Side-chain swaps in a minibinder against a 4Fe-4S ferredoxin

The target was a 4Fe-4S ferredoxin from the TACK group.

Target sequence: MIASGKALLTQRIKVSRGEIHIIDERCKQCRLCIELCPKEVLQESEKVNEKGYHLPEVIEKPEEGKICVACGICEIACPEYAIWVKEKKKNHQNGEINGKSSSNR

Starting binder sequence: PHYSLRELMRMFVELLKNFAKGKMSAITFIYGIKDVLLLAKQSDISYYYKILYLIRRVIPELKKQGKISEKKVKEVEKAIEEIEKQQ

The structures and effects on binding described here are a prediction model's estimates, presumably sensible but never measured.

Step 1 was K50E, in helix 3 of the binder, where Lys50 hydrogen-bonded to the backbone of target Ile76. The swap was predicted to be strongly deleterious, and the starting design was kept. The variant could not be placed reliably on the target, which suggested that this spot tolerates a negative charge poorly.

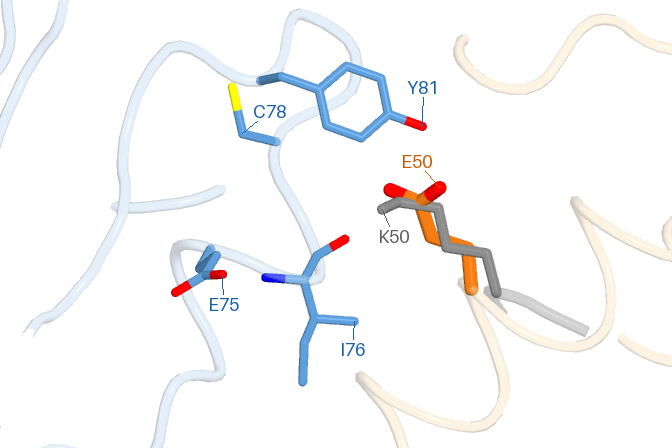
K50E laid onto the earlier pose, with the old side chain in gray, the new one in orange, and target Glu75, Ile76, Cys78 and Tyr81 in blue. Throughout, dashed lines are the polar contacts of just the one model drawn; the text follows the consensus of the predictions, so the two can differ.

Step 2, I59L, changed a helix 3 residue that had no steady contact with the target. It outperformed the starting design in silico and was carried forward. Leu59 made no steady contact either, so the interface contacts did not explain the gain.

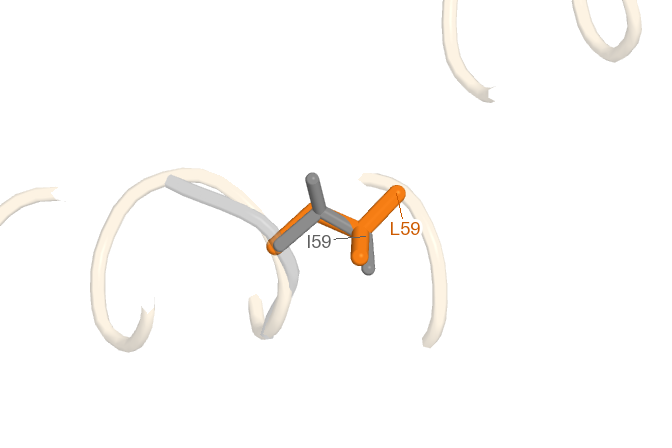
I59L, with no target residue near enough to be drawn.

Step 3 was Q65F, in a binder loop, where Gln65 then lay against target Lys39. This was predicted to be beneficial, and the variant became the best design so far. Phe65 found no consistent partner at this stage, and binder Lys67 lost its salt bridge to target Glu40, leaving the improvement without an evident cause.

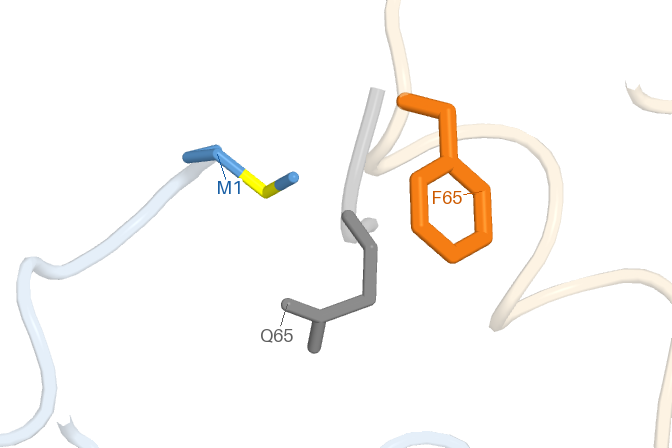
Q65F, with the old binder laid onto the new pose and target Met1 drawn.

In step 4, R10H replaced a helix 1 arginine that hydrogen-bonded to the backbone of target Cys30 and formed a salt bridge with target Glu35. The variant underperformed the best design so far in silico and was dropped. His10 kept the hydrogen bond and touched target Leu32, but the salt bridge was gone. A short, mostly uncharged histidine probably could not stand in for arginine opposite the acid.

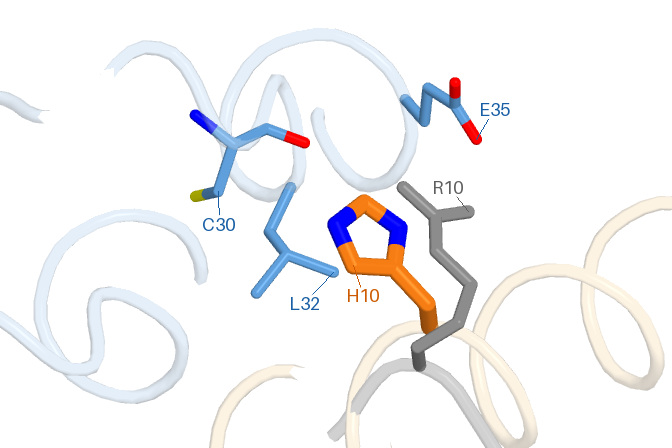
R10H with target Cys30, Leu32 and Glu35.

Step 5 was L5M, in helix 1, where Leu5 rested on target Pro79. It was predicted to destabilize the complex greatly and was not kept. Met5 held no steady contact, and binder Lys50 lost a contact it had been making with target Tyr81. The more flexible methionine may have settled less readily against the proline ring.

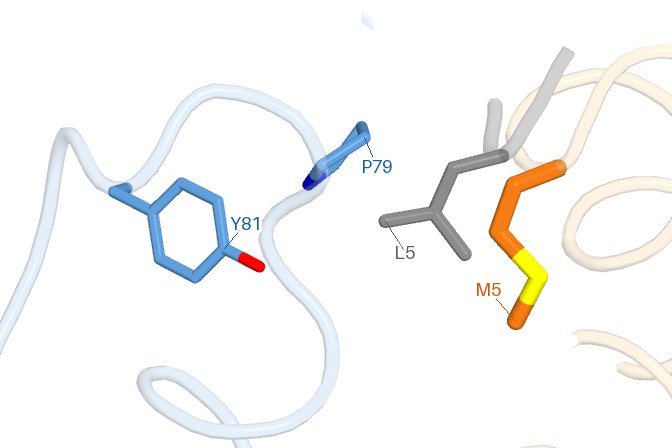
L5M with target Pro79 and Tyr81.

Step 6, L5W, put a large aromatic ring in place of the same leucine beside target Pro79. It underperformed by a wide margin in silico, so Leu5 stayed. No dependable binding pose emerged. Taken with the methionine result, this suggested that the site needs leucine's size and shape as well as its hydrophobicity.

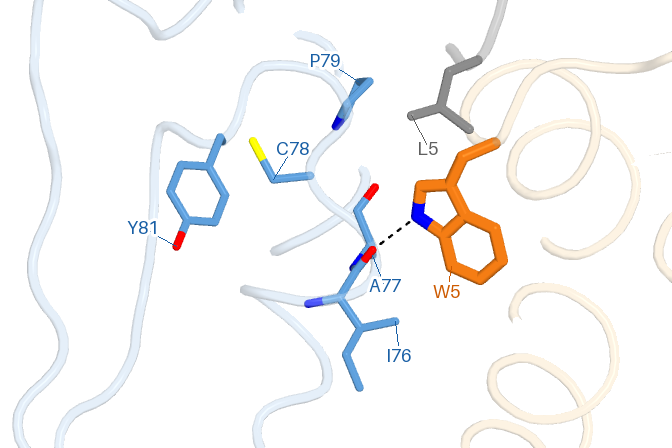
L5W with target Ile76, Ala77, Cys78, Pro79 and Tyr81.

Step 7 was L54I, at a helix 3 position packed against target Ile76 and Ala77. The swap was predicted to be highly deleterious and was discarded. Ile54 touched the same two residues, but other contacts shifted. Binder Lys17 lost its salt bridge to target Glu35 and binder Lys50 left target Tyr81, while binder Val13 reached target Glu35 and binder Lys67 paired again with target Glu40. Isoleucine branches closer to the backbone, which may have altered how the helix sat on the target.

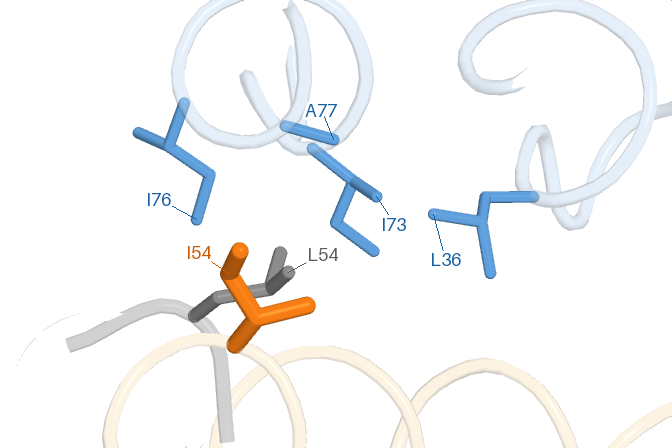
L54I with target Leu36, Ile73, Ile76 and Ala77.

In step 8, M9S shortened a helix 1 side chain that lay against target Leu32 and Ala77. This was predicted to destabilize the complex, and Met9 was retained. Ser9 only grazed those two residues. A small polar group probably left the hydrophobic patch poorly covered, and a new contact between binder Leu54 and target Leu36 did not appear to compensate.

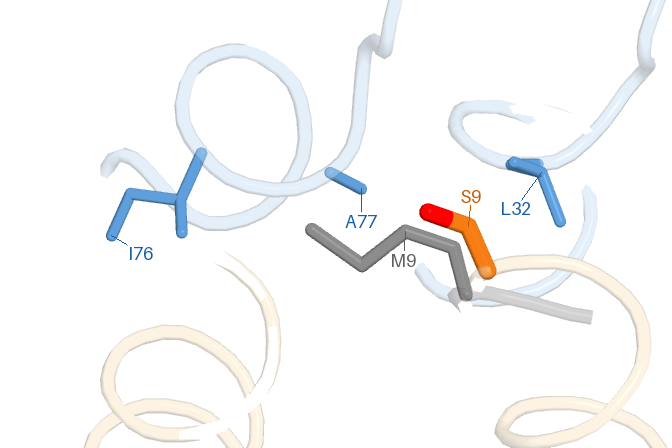
M9S with target Leu32, Ile76 and Ala77.

Step 9 repeated K50E, now alongside I59L and Q65F, where Lys50 both hydrogen-bonded to the backbone of target Ile76 and touched target Tyr81. The variant underperformed severely in silico and was set aside. Its placement on the target was again uncertain. Glutamate cannot donate a hydrogen bond as lysine does, and it might also be repelled by nearby target Glu75.

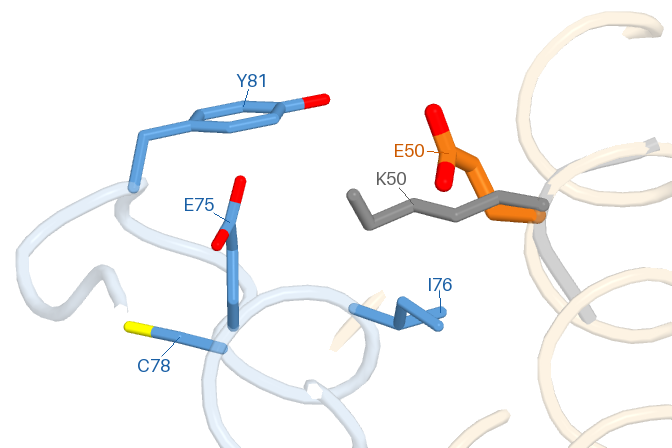
K50E laid onto the earlier design's pose, with target Glu75, Ile76, Cys78 and Tyr81.

Step 10, E61K, reversed the charge of a binder loop residue that leaned on target Pro38. It was predicted to be deleterious and was not adopted. Lys61 contacted target Cys71 and Ile73 instead of the proline. Giving up that contact while bringing a positive charge to a largely nonpolar surface was probably a poor trade.

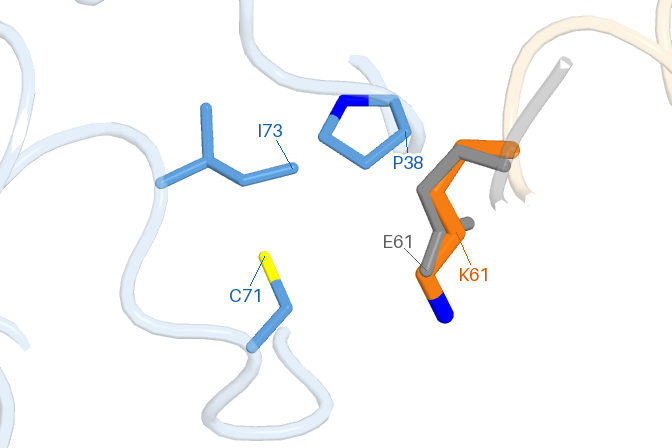
E61K with target Pro38, Cys71 and Ile73.

Step 11 was V13S, in helix 1, where Val13 sat against target Leu32 and Leu36. A large destabilization of the complex was predicted, so the valine stayed. Ser13 hydrogen-bonded to target Glu35 and still touched Leu36, but it lost Leu32, and binder Lys50 came away from target Tyr81. The new polar bond seemed to be worth less than nonpolar cover for both leucines.

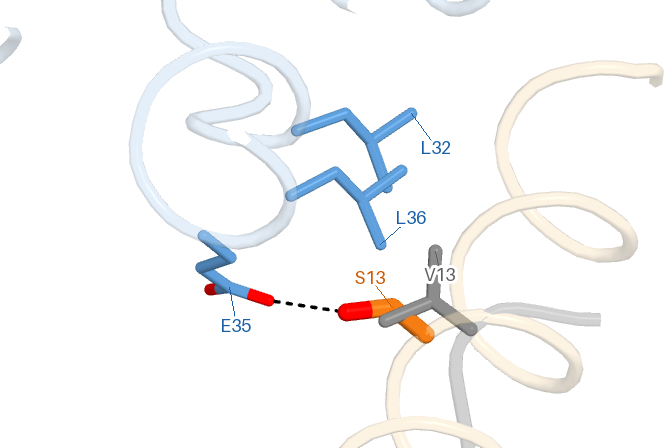
V13S with target Leu32, Glu35 and Leu36.

In step 12, M9D put an acid where the binder's methionine met target Leu32 and Ala77. The swap was predicted to be strongly deleterious and was rejected. The model found no convincing arrangement of the two proteins. Aspartate, like serine, removes nonpolar bulk, and the added cost of burying a charge may explain why it fared worse.

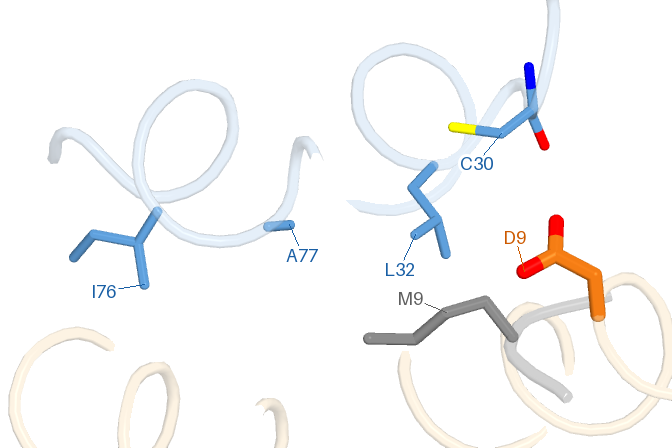
M9D with target Cys30, Leu32, Ile76 and Ala77.

Step 13 was E14R, in helix 1, where Glu14 sat close to the like charge of target Glu35. In silico the variant underperformed heavily, and Glu14 was kept. Arg14 formed no salt bridge with Glu35, nor any other steady contact. Binder Lys67 regained target Glu40, while binder Lys50 lost target Tyr81. These small shifts did not account for so large a penalty after the removal of an apparent repulsion.

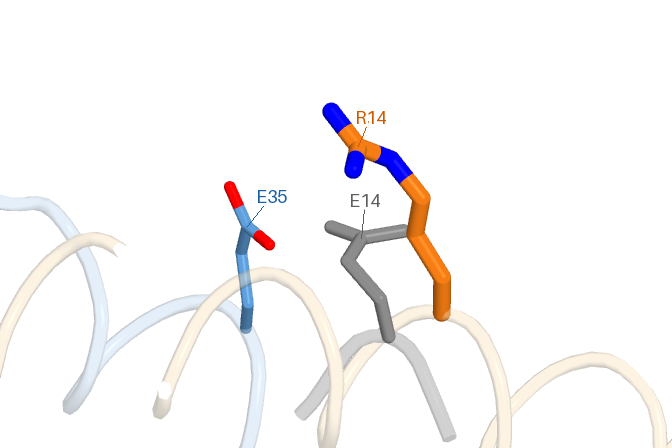
E14R with target Glu35.

Step 14, K50L, placed a nonpolar side chain where the binder's lysine engaged the backbone of target Ile76 and touched target Tyr81. It was predicted to destabilize the complex severely and went no further. As with glutamate, no trustworthy pose was obtained. Acid repulsion alone could therefore not explain this position, and lysine's positive charge or long reach probably mattered in itself.

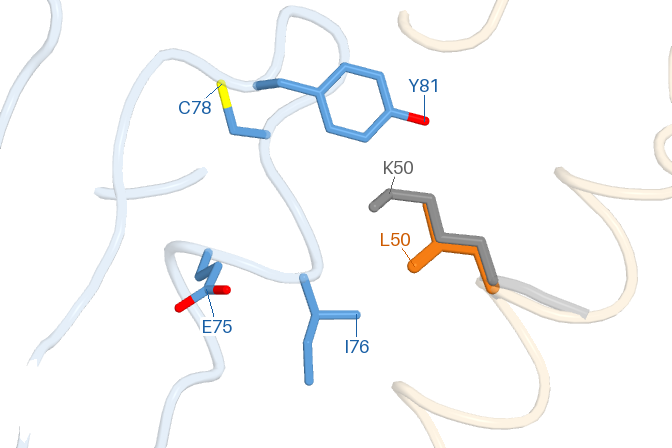
K50L laid onto the earlier design's pose, with target Glu75, Ile76, Cys78 and Tyr81.

Step 15 was E61Y, at the loop glutamate resting on target Pro38. The swap was predicted to stabilize the complex and joined I59L and Q65F in the best design so far. Tyr61 kept Pro38 and added target Cys71 and Ile73. Its broad, uncharged ring apparently spanned a patch that glutamate and lysine each covered only in part. Binder Val13 also gained target Glu35, and binder Leu54 gained target Ile73. Binder Lys50 lost its hydrogen bond to target Ile76 and its contact with target Tyr81, so neither seemed indispensable.

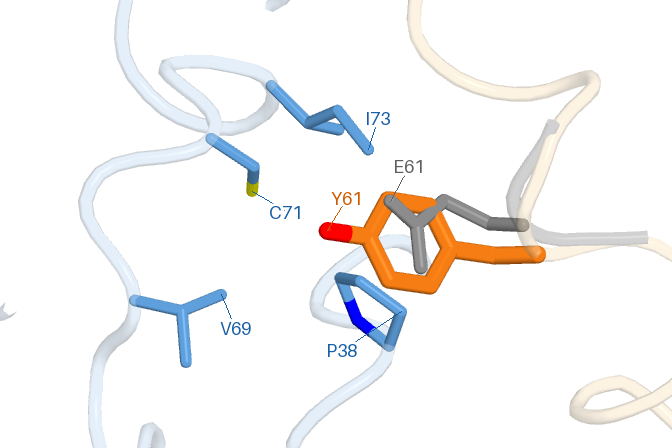
E61Y with target Pro38, Val69, Cys71 and Ile73.

In step 16, K67L changed a binder loop lysine that by then had no steady partner on the target. It was predicted to be highly deleterious, and the lysine was retained. Leu67 had no steady partner either, so the contacts offered no explanation.

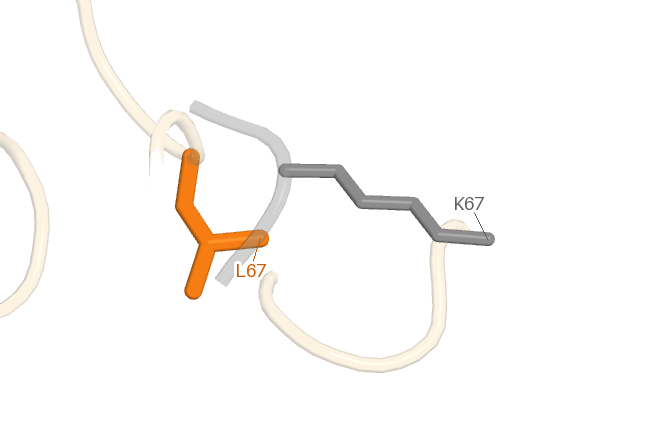
K67L, with the old binder laid onto the new pose and no target residue near enough to be drawn.

Step 17 was R57K, in helix 3, where Arg57 hydrogen-bonded to the backbone of target Cys71 and lay along target Ile76. The variant underperformed in silico and was not kept. Lys57 preserved the charge and the Ile76 contact but lost the hydrogen bond, which probably depended on arginine's longer reach and guanidinium group.

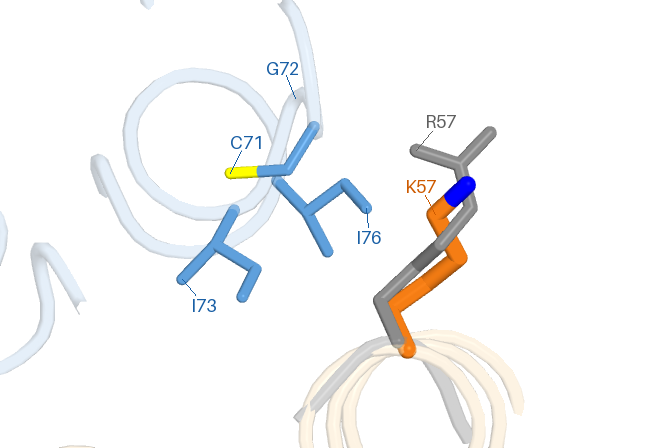
R57K with target Cys71, Gly72, Ile73 and Ile76.

The best design overall was I59L+Q65F+E61Y, from step 15. It far outperformed the starting design in silico, and its interface was predicted with confidence.

Final binder sequence: PHYSLRELMRMFVELLKNFAKGKMSAITFIYGIKDVLLLAKQSDISYYYKILYLIRRVLPYLKKFGKISEKKVKEVEKAIEEIEKQQ

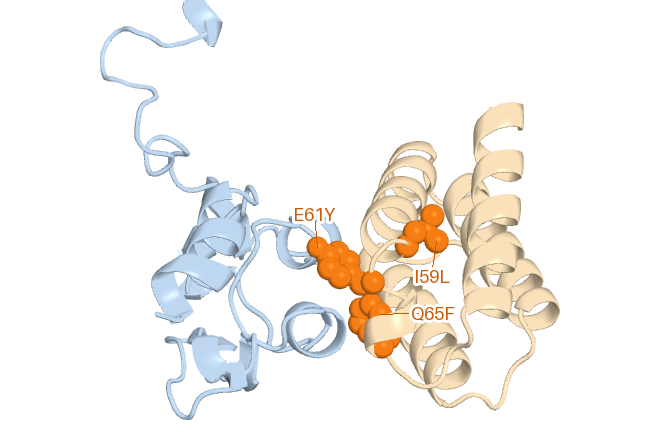
The whole final complex, with the target in pale blue, the binder in pale orange and the side chains of I59L+Q65F+E61Y as orange spheres.

The predictions favored a binder that covers the target's nonpolar surface with closely fitted side chains. In helix 1, that meant Leu5 on target Pro79, Met9 on target Leu32 and Ala77, and Val13 on target Leu32 and Leu36. In helix 3, it meant Leu54 among target Leu36, Ile73, Ile76 and Ala77. Aromatic residues were favored in the binder loop, with Tyr61 across target Pro38, Cys71 and Ile73, and Phe65 lying on target Leu36 and Pro38 in the final model. Leucine was preferred to isoleucine at binder position 59, for reasons the contacts did not reveal.

Around this core, the predictions favored long basic side chains on the binder: Arg10 for target Glu35 and the Cys30 backbone, Arg57 for the backbone of target Cys71, and Lys50 beside target Ile76. They disfavored small polar or acidic residues in the core, changes of shape at binder Leu5 and Leu54, shorter substitutes for the two arginines, an acid or leucine at binder position 50, and lysine at 61. They also argued against treating binder Glu14 and Lys67 as free to change, since the one swap tried at each carried a large predicted cost even though neither residue was making an evidently helpful contact.